# Minibinder variants against a bacterial 4Fe-4S ferredoxin

A loop tryptophan marks this site on the target, a bacterial 4Fe-4S ferredoxin. The binder is a 93-residue miniprotein. All structures and binding effects described here are computed, not measured.

Target sequence: MAEKLWEGIPRSEIPWYPTINLDLCNGCQSCIDTCPGDVYDWDEALGHPIVARPENCVVYCMGCAKGCPEEAITFPNKDEIVALVKQLRVKYAVS

Starting binder: SPQEPFMAFDDDMLEVIKDLFDLTDKQFDFFKKAYLKAKKIVPELKNAYLYKFEGGYILKSKVGDLYLYEDKNGNFKYAFFKSKKESKDILKN

Folding the sequences together gives this model.
Amino acid sequence: MAEKLWEGIPRSEIPWYPTINLDLCNGCQSCIDTCPGDVYDWDEALGHPIVARPENCVVYCMGCAKGCPEEAITFPNKDEIVALVKQLRVKYAVS
Amino acid sequence: SPQEPFMAFDDDMLEVIKDLFDLTDKQFDFFKKAYLKAKKIVPELKNAYLYKFEGGYILKSKVGDLYLYEDKNGNFKYAFFKSKKESKDILKN
């Protein structure tokens, strides 16, 4: 598979994706239903989501966290990721 | 498969857009004014997805889309639609 790019930056260098506290998750699947990026798989045996494709997460999206009734989903600090992206844009600006 | 959203967008991402797309002060001021005007009509734009296309950007929400594009003179223009069908009609113009 070719490396996924986001504005010329390898997507793997941008750590924007959800983390799920499985102790809080109730298994409602709203996160899977709302995700625009196909980030999640479903664990049938354990009845909870899996962050299967974290690099598919739309950058700066928190829709799954906002819709989680148990508030089980967290994201990195957005300002810190914005600052990182600014540095990465400089690193990869050479054409 | 269809193109995925480029990034999520809300009010605190306005300054991010200026830096990310290297907008001039004039371009950014226009973007900000267009966004704020459209949001008064459709508050759901505060929970939008930004798409990048040839010649511009689209902020897509559940009930309306804001198109921002650059003409051949470098001036930003905008169009706002309250439905997917209306968005297609404006692209023809």
């Amino acid at each position: 598979m070719a490396e996924k790019l986001w504005e010329g930056i390898p997507r793997s260098e941008i750590p924007w994706y959800p983390t799920i506290n499985l102790d809080l998750c109730n298994g409602c699947q709203s996160c899977i239903d709302t995700c625009p990026g196909d980030v999640y798989d479903w664990d049938e045996a354990l009845g909870h989501p899996i962050v299967a494709r974290p690099e598919n997460c739309v950058v700066y999206c928190m829709g799954c966290a906002k819709g989680c009734p148990e508030e089980a989903i967290t994201f990195p600090n957005k300002d810190e990721i914005v600052a990182l992206v600014k540095q990465l844009r400089v690193k990869y600006a050479v054409s | 498969s269809p193109q995925e959203p480029f990034m999520a967008f809300d009010d605190d991402m306005l300054e991010v857009i200026k830096d990310l797309f290297d907008l001039t002060d004039k371009q950014f001021d226009f973007f900000k004014k267009a966004y704020l005007k459209a949001k008064k009509i459709v508050p759901e734009l505060k929970n939008a997805y930004l798409y990048k296309f040839e010649g511009g950007y689209i902020l897509k929400s559940k009930v309306g889309d804001l198109y921002l594009y650059e003409d051949k003179n470098g001036n930003f223009k905008y169009a706002f639609f309250k439905s997917k069908k209306e968005s297609k009609d404006i692209l023809k113009n």

In the starting model, the binder's first strand forms backbone hydrogen bonds from Phe6 to target Trp6 and from Ala8 to target Val59. Its first helix lays Met13, Val16 and Leu20 across target Tyr60, Val82 and Trp6. Binder aspartates pair with target Lys78, Lys86 and Arg89, while binder Lys52 pairs with target Glu7. Each trial is compared with the working design, the best so far.

## Trial 1: D19T/L20Y/N47L

For D19T/L20Y/N47L, predicted affinity falls sharply relative to the start. Binder Asp19 originally pairs with target Lys86, Leu20 rests against target Trp6 and Arg89, and loop residue Asn47 grazes target Lys66. The variant cannot be placed reliably, so a lost charge pair and crowding by tyrosine are only possibilities. The start remains the working design.

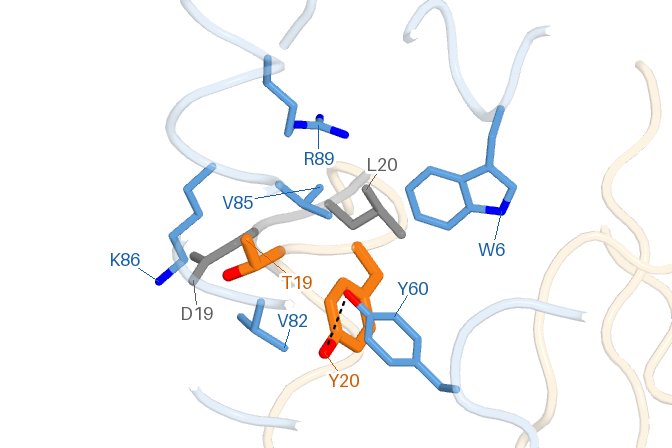
L20Y and D19T near target Trp6, Lys86 and Arg89, with old side chains gray, new ones orange and target residues blue. In every panel, a dashed line is a polar contact in that particular model; the text follows the consensus of the predictions, so the two can differ.

## Trial 2: P5Y/F6L

For P5Y/F6L, modelled binding improves. In the binder's opening loop, Tyr5 keeps proline's contact with target Val58 and also reaches Pro36. Binder Leu6 preserves phenylalanine's contacts with target Trp6 and Glu7. The added packing may outweigh a lost salt bridge from Asp12 to target Lys78, though neither mutation is isolated. Both carry forward.

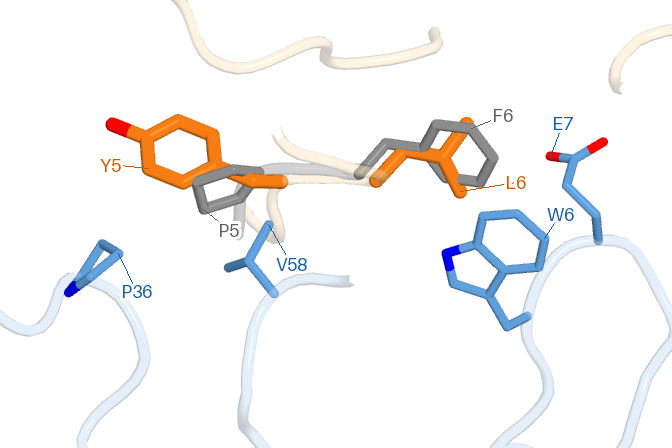
F6L and P5Y beside target Trp6, Glu7, Pro36 and Val58.

## Trial 3: L6I/F21L/K52R

The computed call on L6I/F21L/K52R is much weaker binding. Binder Ile6 keeps its hydrogen bond to target Trp6 but stops packing there, while positions 21 and 52 meet target Glu7 much as before. Binder Glu4 loses its partner, target Lys4, and approaches the like-charged Glu7, and binder Tyr49 leaves target Pro36 and Cys61. These indirect shifts may explain the drop. Nothing is kept.

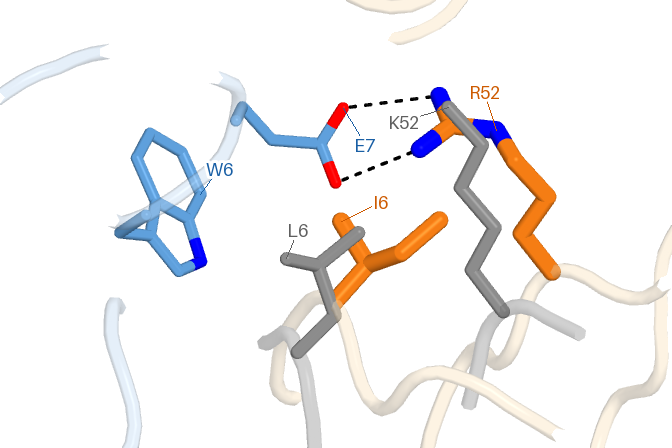
L6I and K52R beside target Trp6 and Glu7.

## Trial 4: L6I/F21L/D89Y

Variant L6I/F21L/D89Y gives a large predicted affinity loss and is dropped. Binder Ile6 retains leucine's contacts, while Leu21 and Tyr89 make no lasting contact with the target. Binder Tyr5 loses target Pro36, and Glu4 again trades target Lys4 for proximity to Glu7. The repetition suggests that the shared L6I/F21L pair suits this background poorly.

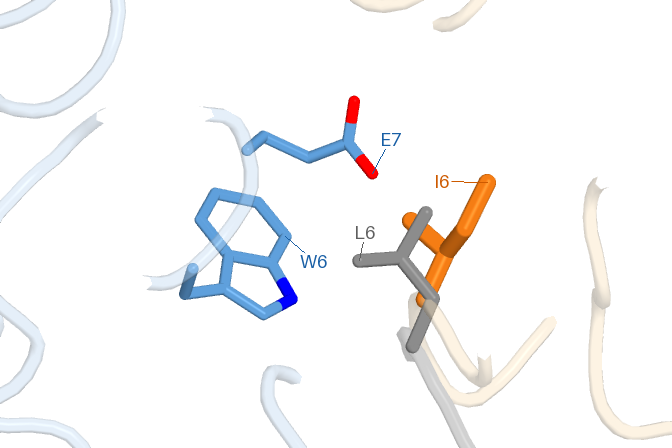
L6I beside target Trp6 and Glu7.

## Trial 5: Y5W/L6D/A8V

For Y5W/L6D/A8V, expected affinity falls steeply, and the working design stands. No dependable complex emerges. Aspartate would put a negative charge where binder Leu6 meets target Glu7, and valine could crowd the spot where Ala8 hydrogen-bonds to target Val59. Tryptophan also adds bulk near target Pro36 and Val58. These possible effects cannot be separated.

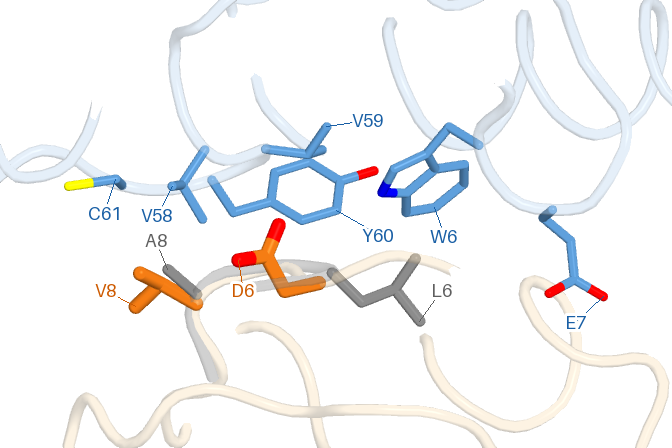
A8V and L6D near target Trp6, Glu7, Val59 and Cys61.

## Trial 6: Y5P/D19E/F21L

With Y5P/D19E/F21L, binding is predicted to improve. Where binder Phe21 only brushes target Glu7, Leu21 settles against Trp6, and neighbouring binder Leu20 gains target Tyr60 and Val82. Restored Pro5 gives up target Pro36, and salt bridges from binder positions 10, 19 and 22 disappear. Better hydrophobic packing along the helix plausibly outweighs those losses. All three mutations carry forward.

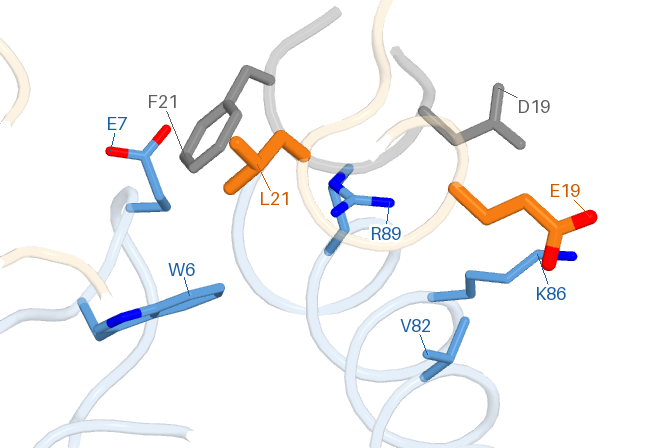
D19E and F21L near target Trp6, Glu7, Lys86 and Arg89.

## Trial 7: P5Y/A8Q/L20Y

The prediction for P5Y/A8Q/L20Y is greatly weakened binding, so it is set aside. The model finds no trustworthy arrangement. Binder Tyr5 is tolerated in trial 2, which points suspicion at the other changes: glutamine may not fit where Ala8 meets target Cys61, and tyrosine may overfill Leu20's place among target Trp6, Tyr60, Val82 and Val85.

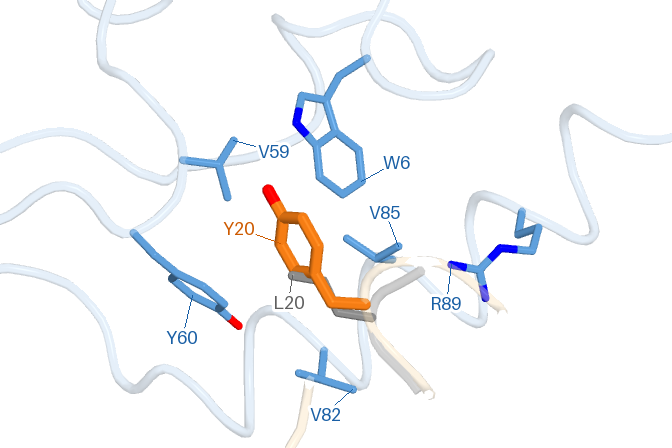
L20Y, laid onto the earlier design's pose, among target Trp6, Tyr60, Val82 and Val85.

## Trial 8: L6I/E15D/K52R

Variant L6I/E15D/K52R yields a predicted affinity gain and becomes the working design. Binder Ile6 and second-strand Arg52 keep their predecessors' contacts, and helix residue Asp15 just reaches target Lys78. Binder Val16 replaces Met13 against that lysine. These small changes do not clearly explain the gain. Ile6, Leu21 and Arg52 also occur together in trial 3, so their effect appears to depend on the surrounding sequence.

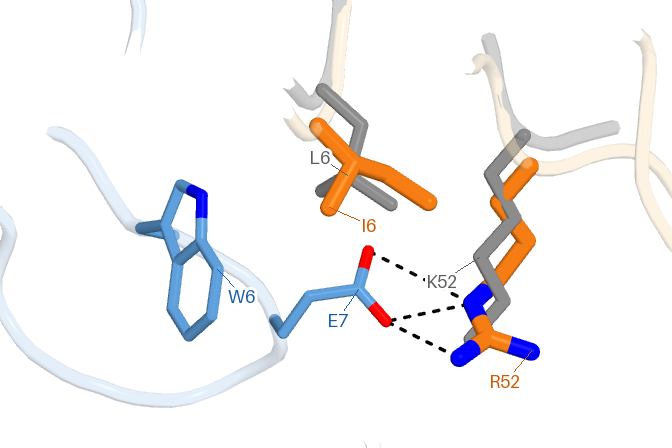
L6I and K52R next to target Trp6 and Glu7.

## Trial 9: I6L/M7F/V16I

For I6L/M7F/V16I, computed affinity falls relative to the working design. Binder Leu6 and Phe7 preserve the strand's contacts, and the larger Ile16 adds target Tyr60, but binder Leu21 parts from target Trp6. Extra bulk around Tyr60 may unsettle the helix end. The mutations are discarded.

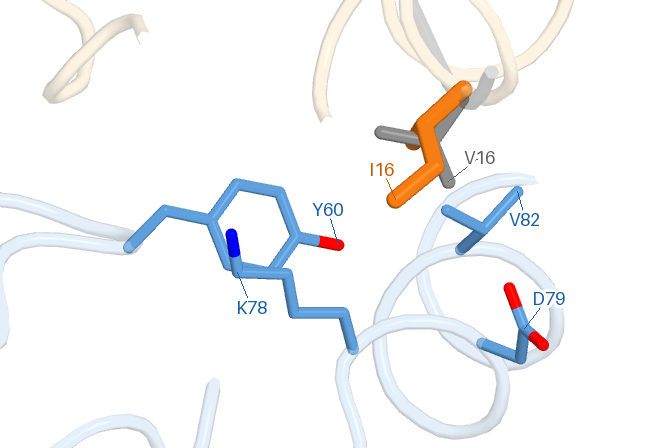
V16I near target Tyr60, Lys78 and Val82.

## Trial 10: M13Y/D22Q

With M13Y/D22Q, modelled binding deteriorates greatly, and neither is kept. Binder Tyr13 retains target Tyr60 and adds packing and a hydrogen bond with Lys78, while Gln22 lies against target Arg89 as aspartate does. However, binder Val16 loses target Lys78, and Leu21 moves from target Trp6 to Glu7. The new hydrogen bond seems a poor trade for the displaced packing.

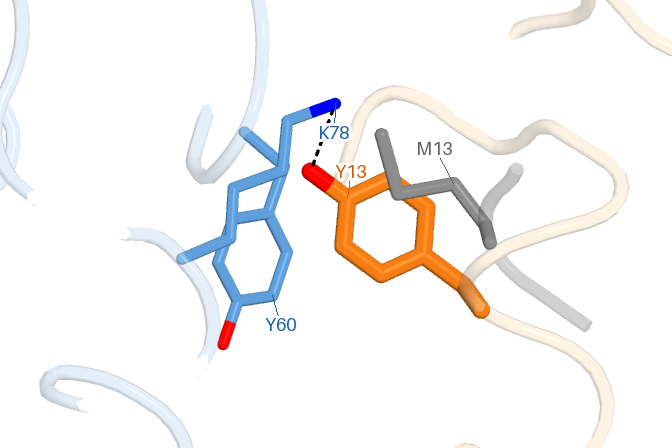
M13Y beside target Tyr60 and Lys78.

## Trial 11: I6Y/M7F

For I6Y/M7F, the computed call is binding far weaker than that of the working design, which stays. Binder Tyr6 loses the backbone hydrogen bond to target Trp6 and only skims the surface. Phe7 gains contact with that tryptophan as Leu21 loses it, and Leu20 leaves target Val82. Two adjacent rings may disturb both strand and helix.

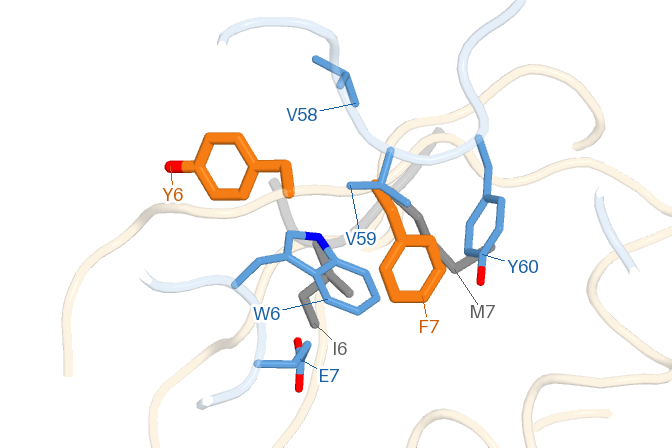
I6Y and M7F near target Trp6, Glu7, Val59 and Tyr60.

## Trial 12: I6L/A8G/V63I

Variant I6L/A8G/V63I brings a predicted affinity loss and is dropped. Binder Leu6 keeps isoleucine's contacts, and loop position 63 stays off the interface. Gly8 still hydrogen-bonds to target Val59 but no longer meets Cys61, while binder Met7 loses Val59. Removing alanine's methyl group plausibly leaves a gap and loosens the strand.

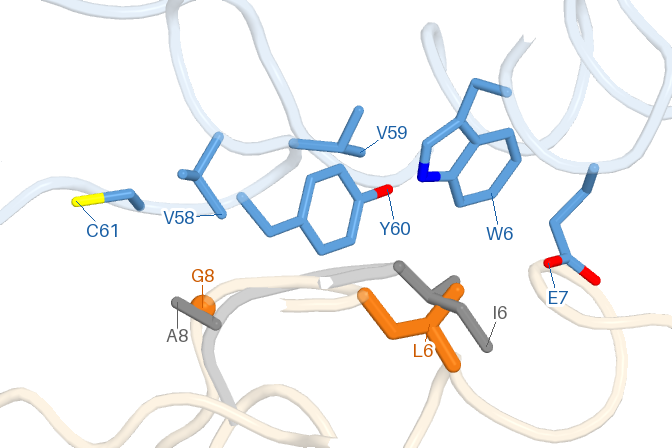
I6L and A8G near target Trp6, Val59 and Cys61.

## Trial 13: V16W/L21Y

For V16W/L21Y, predicted affinity drops far below that of the working design. Binder Trp16 shifts from target Lys78 toward Val85 and Lys86, and Tyr21 exchanges packing against target Trp6 for a hydrogen bond to Glu7. Binder Leu20 loses target Trp6, Tyr60 and Val82, suggesting that the larger rings lift the helix off its hydrophobic seat. Neither carries forward.

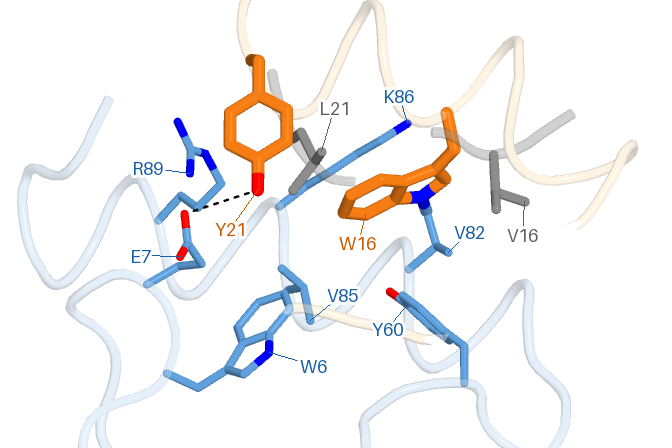
V16W and L21Y near target Trp6, Glu7, Val82 and Val85.

## Trial 14: M13V/E19Q

With M13V/E19Q, binding is expected to remain about the same. Binder Val13 still reaches target Tyr60. Gln19 replaces glutamate's salt bridge to target Lys86 with a hydrogen bond and adds contact with Val82, so the charge appears dispensable in this combination. The working design is unchanged.

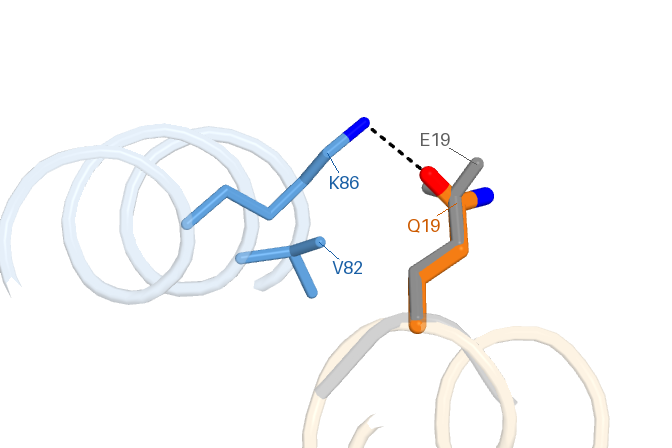
E19Q beside target Val82 and Lys86.

## Trial 15: E19V/R52N

The modelled verdict on E19V/R52N is weakened binding, and the pair is discarded. Both positions lose salt bridges: binder Val19 merely rests against target Lys86, and Asn52 offers target Glu7 only a hydrogen bond. Binder Leu21 also slips off target Trp6. Poorer charge pairing and altered packing may both contribute.

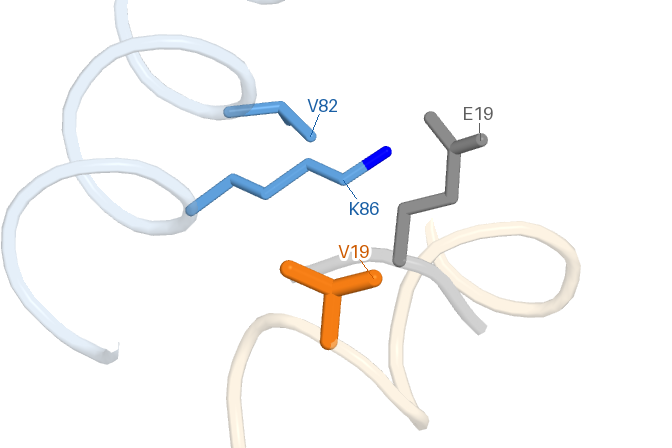
E19V beside target Val82 and Lys86.

## Trial 16: A8V/D15Y/L20K

Variant A8V/D15Y/L20K shows a large predicted affinity loss and is not kept. Its placement is too uncertain to assign contacts. Lysine would bring a charge into binder Leu20's hydrophobic surroundings, and valine could crowd Ala8's place against target Cys61. Binder Asp15 is peripheral, but its replacement cannot be ruled out as a cause.

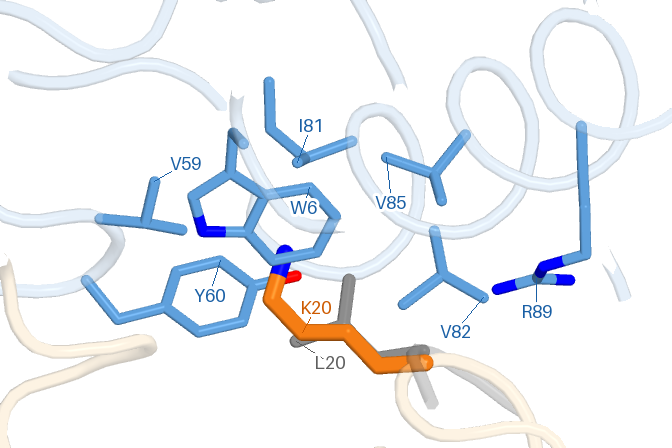
L20K, laid onto the earlier design's pose, among target Trp6, Tyr60, Val82 and Val85.

## What the target wants from a binder

The best design comes from trial 8 and is predicted to bind far better than the start. Its net mutations are F6I/E15D/D19E/F21L/K52R.

Final binder: SPQEPIMAFDDDMLDVIKELLDLTDKQFDFFKKAYLKAKKIVPELKNAYLYRFEGGYILKSKVGDLYLYEDKNGNFKYAFFKSKKESKDILKN

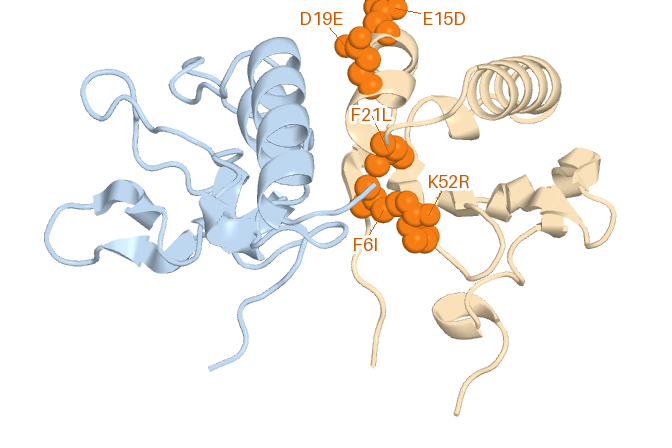
The final complex, with the target pale blue, the binder pale orange and side chains that differ from the start as orange spheres.

The predictions favor a binder strand held by backbone hydrogen bonds to target Trp6 and Val59, with isoleucine or leucine at position 6, methionine at 7 and alanine at 8. On the binder helix, they favor moderate aliphatic side chains: Val16 against target Val82, Leu20 among target Trp6, Tyr60, Val82 and Val85, and Leu21 where it can reach Trp6. Methionine or valine at binder position 13 covers target Tyr60.

At the rim, they favor a positive residue at binder position 52 facing target Glu7, glutamate or glutamine at 19 facing target Lys86, and binder Glu4 paired with target Lys4.

They disfavor adding aromatic bulk to the final design at positions 6, 7, 13, 16, 20 or 21, placing charge at 6 or 20, and changing the size of residue 8. All these preferences are inferred from combined mutations, so each new contact is best weighed against the packing it displaces elsewhere.